# Reading a minibinder interface on a glutaredoxin family protein

The target is a glutaredoxin family protein from Bacteria candidate phyla, possibly a single domain of it: MSNSTPQIIVYSASWCAFCHAAKQYFDKLGVAYTERDVEQNPQYAEESVEKSGQMGIPVIDINGTVIVGFDRPKIDAALAAAKS

The starting design is a 93-residue minibinder: SPELEEAKRMYRWIMKGILRFAEKMEEEGFEKEREELMKEAEELARKAEEEMEKGGEDMERLMELLKRMQRLAFLMLMRLRKLMKEKRRRENQ

In silico complex, binder last:
Amino acid sequence: MSNSTPQIIVYSASWCAFCHAAKQYFDKLGVAYTERDVEQNPQYAEESVEKSGQMGIPVIDINGTVIVGFDRPKIDAALAAAKS
Amino acid sequence: SPELEEAKRMYRWIMKGILRFAEKMEEEGFEKEREELMKEAEELARKAEEEMEKGGEDMERLMELLKRMQRLAFLMLMRLRKLMKEKRRRENQ
Repeated sequence: MSNSTPQIIVYSASWCAFCHAAKQYFDKLGVAYTERDVEQNPQYAEESVEKSGQMGIPVIDINGTVIVGFDRPKIDAALAAAKS
Repeated sequence: SPELEEAKRMYRWIMKGILRFAEKMEEEGFEKEREELMKEAEELARKAEEEMEKGGEDMERLMELLKRMQRLAFLMLMRLRKLMKEKRRRENQ
């Protein structure tokens, strides 16, 4: 496996519909990600707010690029940058 | 339509979260906070339900309402945690 594989973190919760959409998109692309559930782990909720500067999920971290919400254009750009 | 059915699923997921947090606020005696947050939640839910009853003719508006509802669910979770922490601190004094 190459070192160019992106490190993806998705801050999510079971009730977060747009988090499900984001995870579904990554599954469709065959891209691995780490899920950090903010309801089960209060520290992940604090991390999410600290990284994004706002109260909300999903927060998606791709190789340190933080994307707020299921923003397909920004996600696609970050994934493309990770492969280059 | 597949888009409308997806929006209905999203609505149900988000509402389940909102209602669970409101129930916990009631159980713990945070009625003022529950009432304030549920007033906003109910207004957003009413608007989303109206858009869904129209068959999702304005899907952009429906999606925006769902995003606002989801943001409110997160705020409710964070508020509940803060209130629980403060309650436990007071009970220990």

The site on the target includes loop residues W15 and C16 and the helical A17, F18 and H20 that follow them. It continues over V38 and E39 in a loop, P42, A45 and V49 in a helix, and another loop carrying M55, G56 and I57. The binder faces this surface with helices 1 and 3.

Every structure and binding outcome here is a prediction drawn from a modeled interface, not a measurement. Each variant is made from, and compared with, the best design so far, called the working design.

## 1. Q70->M

Problem: Binder Q70, in helix 3, rests against target W15, C16 and F18 and hydrogen-bonds to the backbone of target A17, F18 and I57. Is the Q70->M variant a better binder than the working design?

Solution: No, it is predicted to be far poorer, and Q70 stays. No reliable bound arrangement emerges. Methionine has a similar length but no amide, so losing the backbone hydrogen bonds is the likely cause.

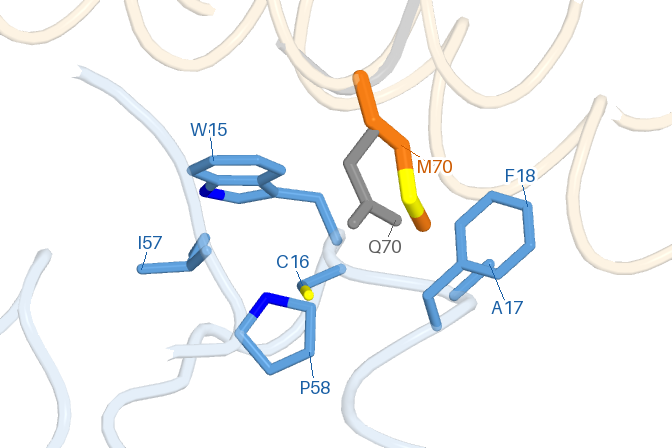
Q70->M is laid onto the earlier pose near target C16, A17, F18 and I57, with the old side chain gray, the new one orange and target residues blue. Each close-up shows one of several predicted models, with close polar atoms joined by dashes; the text goes by what most predictions agree on, which may be fewer bonds.

## 2. G17->W

Problem: Binder G17, in helix 1, only grazes target W15. What is the verdict on G17->W?

Solution: Unfavorable, with much weaker predicted binding, so glycine remains. The variant cannot be placed on the target with confidence. A bulky indole probably does not fit where target W15 approaches the helix.

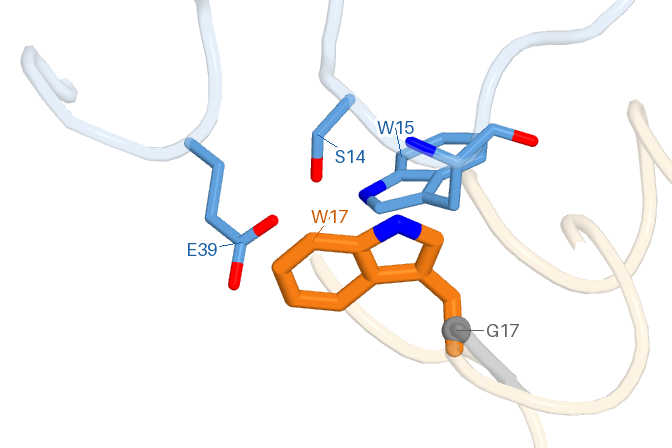
G17->W is overlaid on the earlier pose beside target S14, W15 and E39.

## 3. F74->Y

Problem: Binder F74, in helix 3, nestles among target W15, V38, A45, V49, M55, G56 and I57. How does F74->Y change affinity?

Solution: It is expected to lower it sharply, and F74 is retained. The modeled complex becomes uncertain. Tyrosine adds just a hydroxyl, but this largely nonpolar pocket may offer that group neither room nor a hydrogen-bonding partner.

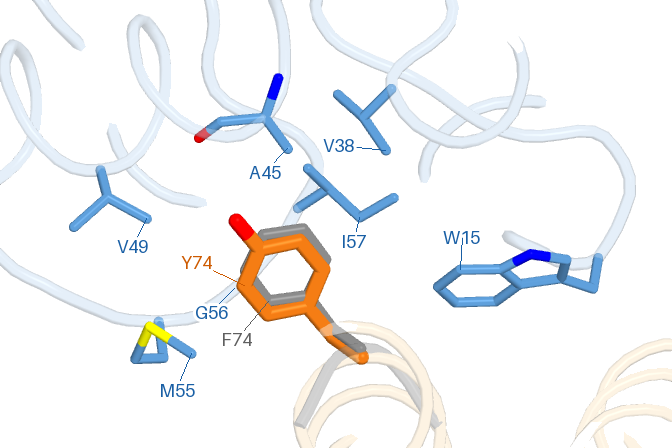
F74->Y is superimposed on the earlier pose among target W15, V38, V49, M55 and I57.

## 4. M10->L

Problem: Binder M10, in helix 1, lies against target A17 and F18. Is M10->L positive, negative or null for affinity?

Solution: Strongly negative, the prediction says, so M10 stays. No dependable binding geometry appears. Both residues are hydrophobic, which suggests that shape matters: branched leucine may be unable to follow the path of flexible methionine.

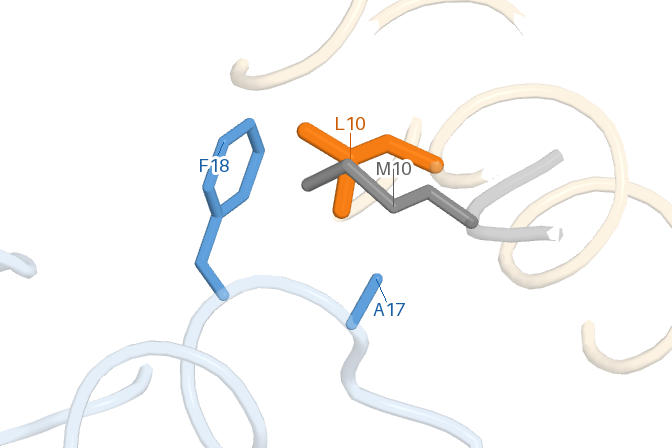
M10->L is shown with target A17 and F18.

## 5. M63->L

Problem: Binder M63, in helix 3, leans on target F18. Does the M63->L variant bind better than the working design?

Solution: No, they are predicted to be on par, and the replacement is not kept. Leucine only brushes target F18, so close contact from this position seems dispensable, perhaps because binder M10, L66 and K67 also surround that residue.

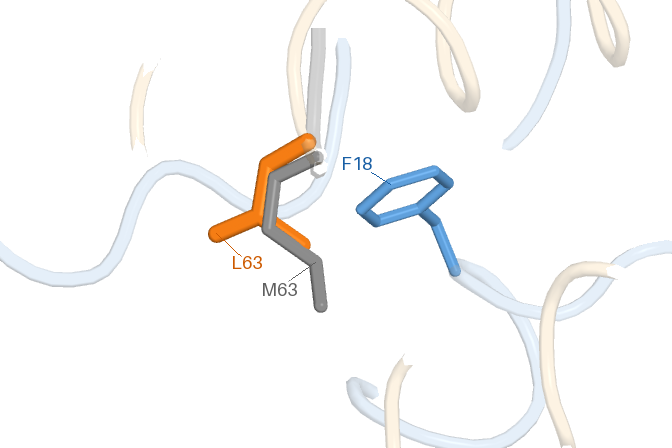
M63->L appears beside target F18.

## 6. Q70->V

Problem: Binder Q70 contacts target W15, C16 and F18 while bonding to the target backbone at A17, F18 and I57. What is the verdict on Q70->V?

Solution: Unfavorable: computed binding is far weaker, and the working design stands. The variant has no convincing placement. Valine's nonpolar side chain cannot make those hydrogen bonds, which probably explains much of the loss.

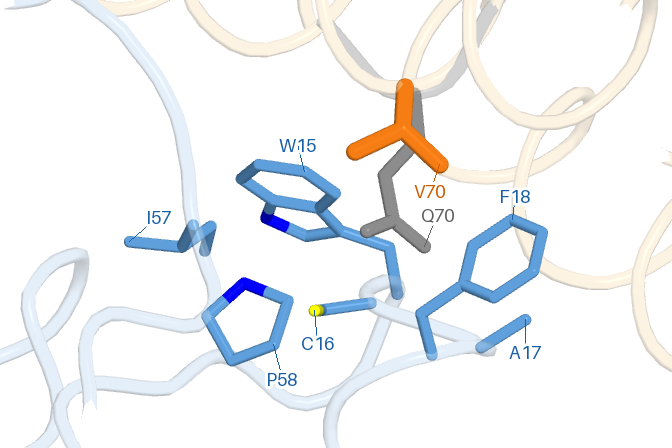
Q70->V is laid onto the earlier pose near target C16, A17, F18 and I57.

## 7. L77->I

Problem: Binder L77, in helix 3, sits against target V38 and E39. How does L77->I change affinity?

Solution: Predicted affinity falls steeply, so L77 remains. Isoleucine still meets target E39 but loses target V38. Moving the branch closer to the backbone likely leaves the side chain short of that hydrophobic partner.

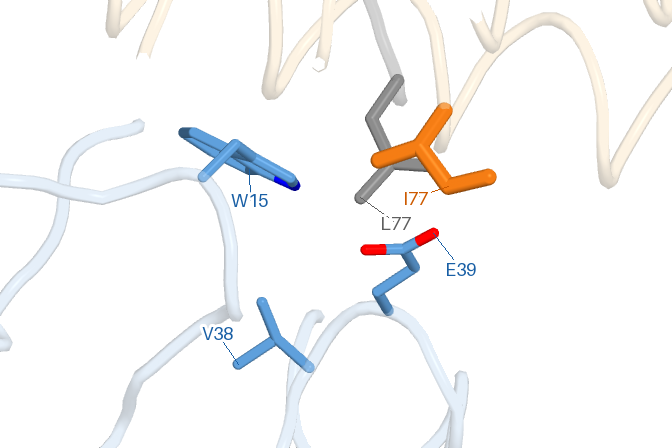
L77->I is shown with target W15, V38 and E39.

## 8. F21->D

Problem: Binder F21, in helix 1, presses against target W15 and E39. Does F21->D rate as positive, negative or null for affinity?

Solution: Negative, by a large computed margin, and F21 stays. How the variant would sit on the target is unclear. Aspartate removes an aromatic neighbor of target W15 and brings a negative charge near target E39, and either could hurt.

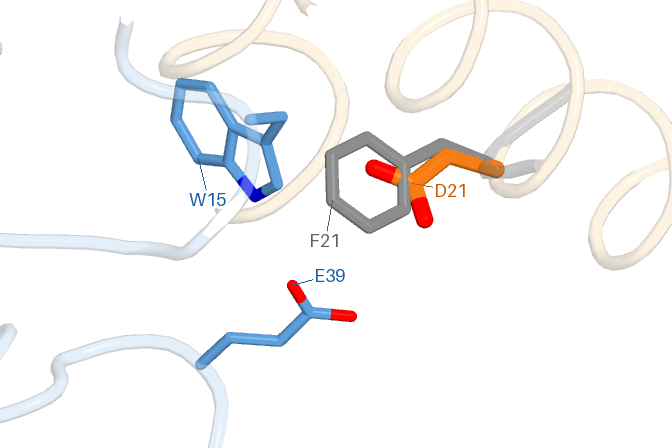
F21->D is overlaid on the earlier pose beside target W15 and E39.

## 9. L37->F

Problem: Binder L37, in helix 2, makes no lasting contact with the target. Is the L37->F variant a better binder than the working design?

Solution: Yes, it is predicted to bind better, and F37 joins the working design. Phenylalanine makes no consistent target contact either, so the contacts do not explain the gain. An effect on the packing of the binder's own helices is one possibility.

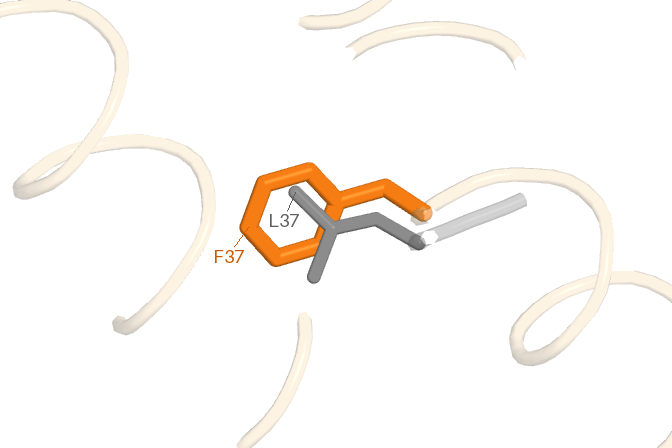
L37->F is shown with no target residue close enough to draw.

## 10. Q70->N

Problem: In the design carrying F37, binder Q70 still touches target W15, C16 and F18 and bonds to the backbone of target A17, F18 and I57. What is the verdict on Q70->N?

Solution: Favorable: predicted binding improves greatly, and N70 is carried forward with F37. Asparagine contacts target C16 and F18 and keeps the bonds to target A17 and I57, giving up the W15 contact and the F18 bond. Lost contacts hardly explain a gain, but the same neutral amide on a shorter arm may fit with less strain.

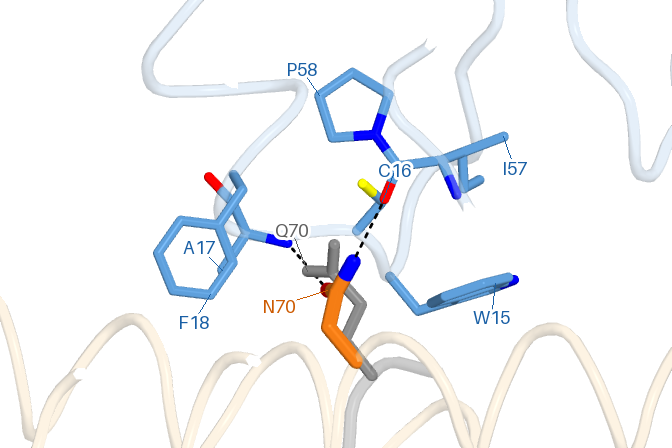
Q70->N appears among target W15, C16, A17, F18 and I57.

## 11. R71->E

Problem: In the working design, binder R71, in helix 3, lies along target M55 and hydrogen-bonds to its backbone. How does R71->E change affinity?

Solution: It is expected to lower it, so R71 stays. Glutamate only skims target M55, and the bond disappears. A likely reason is that glutamate is shorter than arginine and cannot donate a hydrogen bond to a backbone carbonyl.

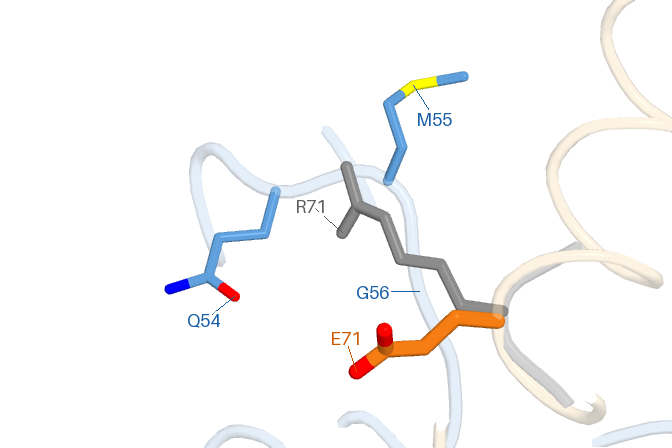
R71->E is shown with target Q54, M55 and G56.

## 12. M10->H

Problem: Binder M10 continues to touch target A17 and F18. Is M10->H positive, negative or null for affinity?

Solution: Negative, according to the prediction, and M10 is retained. Histidine keeps the contact with target A17 but loses target F18. Its rigid, polar ring probably conforms to this nonpolar patch less well than methionine does.

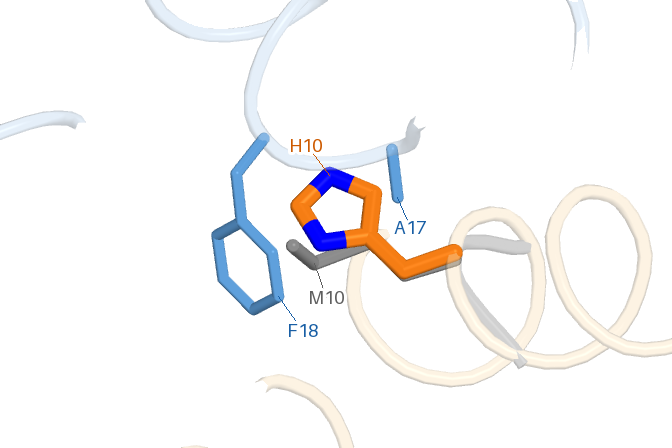
M10->H appears beside target A17 and F18.

## 13. N70->D

Problem: Binder N70 meets target C16 and F18 and bonds to the backbone of target A17 and I57. Does the N70->D variant bind better than the working design?

Solution: No, it is modeled as a poorer binder, so N70 remains. Aspartate touches target C16 and A17 and bonds to the backbone of target A17 and F18. The bond to target I57 and the packing against target F18 are gone, and binder R71 no longer rests on target M55. Aspartate matches asparagine in size, so its charge and lack of a side-chain hydrogen-bond donor are the likely costs.

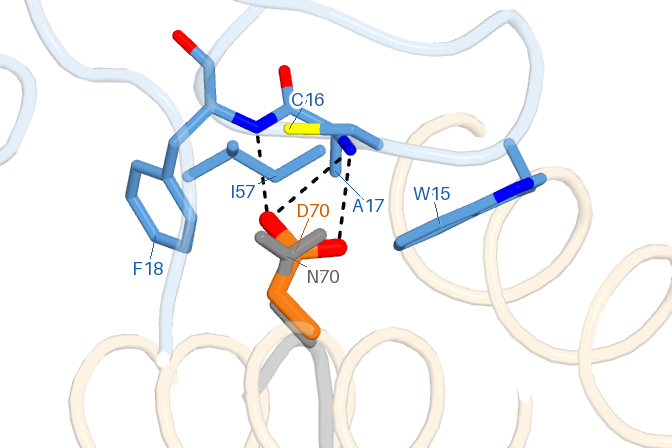
N70->D is shown among target C16, A17, F18 and I57.

## 14. M10->V

Problem: Binder M10 reaches from helix 1 to target A17 and F18. What is the verdict on M10->V?

Solution: Unfavorable, with far weaker predicted binding, and the replacement is dropped. Valine touches both residues, yet target A17 loses its contact with binder I14 and its hydrogen bond with binder N70. The short, branched side chain may keep its own contacts only by shifting the binder at its neighbors' expense.

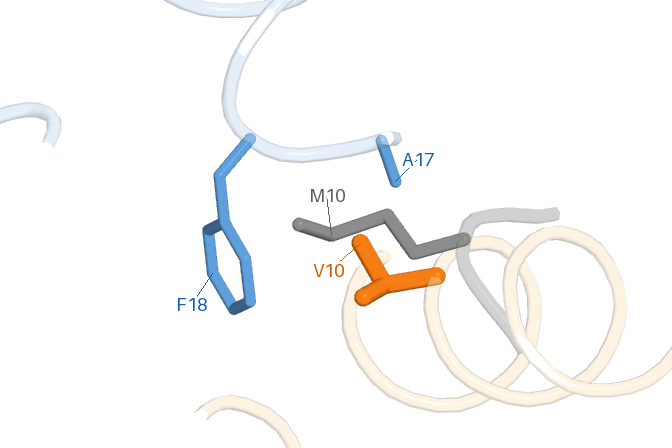
M10->V is drawn with target A17 and F18.

## 15. R20->N

Problem: Binder R20, in helix 1, forms a salt bridge with target E39. How does R20->N change affinity?

Solution: Predicted affinity is about unchanged, and the working design keeps R20. Asparagine scarcely reaches target E39, and binder R71 loses its packing against target M55. Neither that packing nor the salt bridge appears essential, and water may compensate for the separated charges.

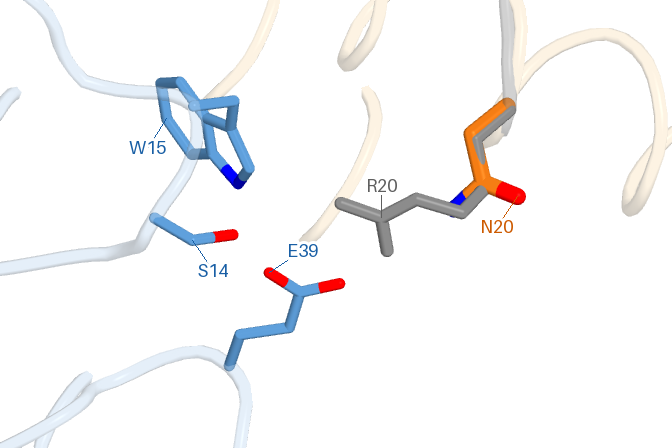
R20->N appears with target S14, W15 and E39.

## 16. N70->I

Problem: Binder N70 sits against target C16 and F18, bonded to the target backbone at A17 and I57. Does N70->I rate as positive, negative or null for affinity?

Solution: Strongly negative in the prediction, so N70 stays. No trustworthy complex emerges. Like methionine and valine here, isoleucine has no amide, which supports the inference that hydrophobic bulk cannot stand in for these hydrogen bonds.

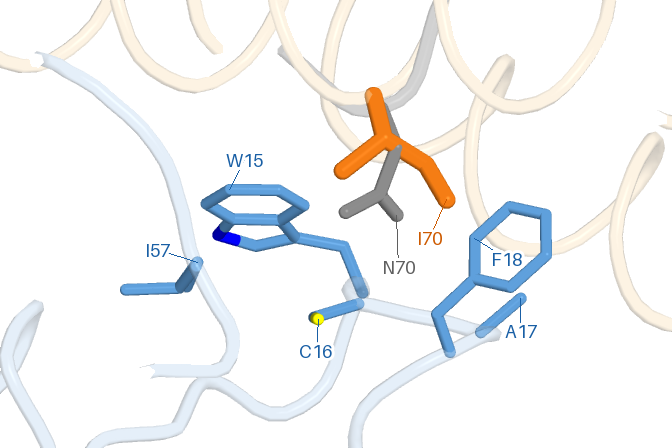
N70->I is superimposed on the earlier pose near target C16, A17, F18 and I57.

## 17. L77->K

Problem: Binder L77 contacts target V38 and E39. Is the L77->K variant a better binder than the working design?

Solution: No, it is expected to be much poorer, and L77 remains. Its position on the target is uncertain. Lysine could in principle pair with target E39, but placing a charge against nonpolar target V38 probably outweighs any such benefit.

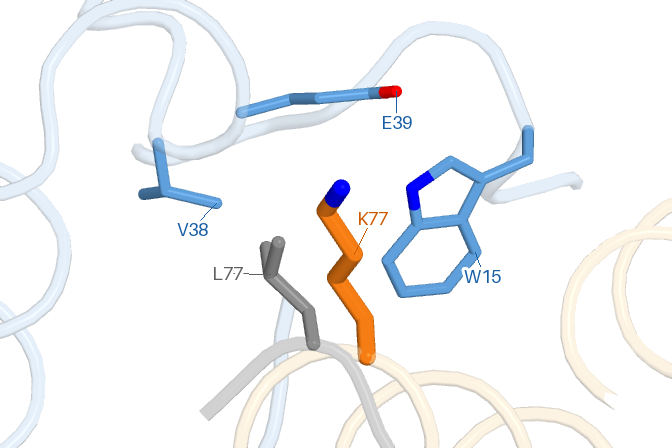
L77->K is shown beside target W15, V38 and E39.

## 18. K67->H

Problem: Binder K67, in helix 3, lies against target F18. What is the verdict on K67->H?

Solution: Neutral: computed binding is about the same, and K67 is kept. Histidine also rests on target F18, suggesting that either a ring or lysine's carbon chain can supply this contact.

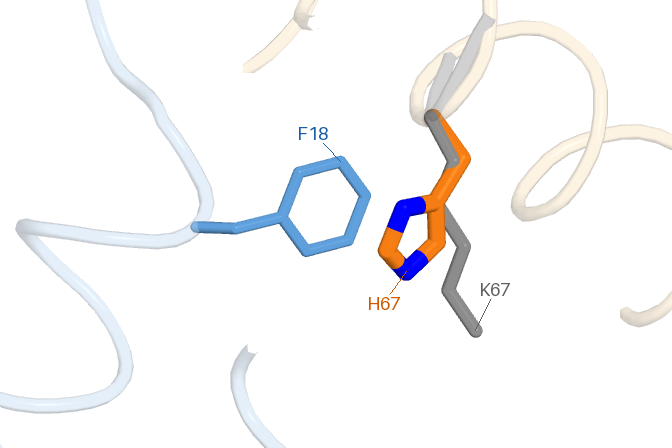
K67->H appears next to target F18.

## The resulting design and what the target wants

The best design overall carries L37->F/Q70->N and is predicted to bind far better than the starting design, with a confidently modeled interface. Its sequence is: SPELEEAKRMYRWIMKGILRFAEKMEEEGFEKEREEFMKEAEELARKAEEEMEKGGEDMERLMELLKRMNRLAFLMLMRLRKLMKEKRRRENQ

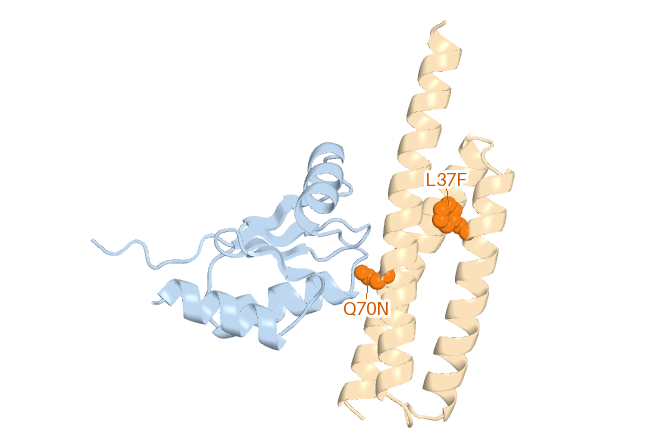
The whole final complex shows the target in pale blue, the binder in pale orange and the side chains changed by L37->F/Q70->N as orange spheres.

The predictions favor a neutral amide at binder position 70, hydrogen-bonded to the backbone of target A17 and I57. Asparagine does best among the residues tried, aspartate falls short of it, and nonpolar side chains fare very badly.

Around this polar anchor, they favor hydrophobic side chains of particular shapes: binder F74 in the pocket lined by target V38, V49, M55 and I57, binder L77 against target V38, binder F21 against target W15, and flexible binder M10 over target A17 and F18. They also prefer arginine to glutamate at binder position 71, by the backbone of target M55, and phenylalanine to leucine at position 37, away from the interface. Binder positions 20, 63 and 67 each tolerate the one replacement tried.

The predictions argue against great bulk at binder position 17, a ring hydroxyl at 74, branched side chains or histidine at 10, acidic residues at 21, 70 or 71, and isoleucine or lysine at 77. At the main hydrophobic contacts, even a conservative replacement can carry a large predicted cost.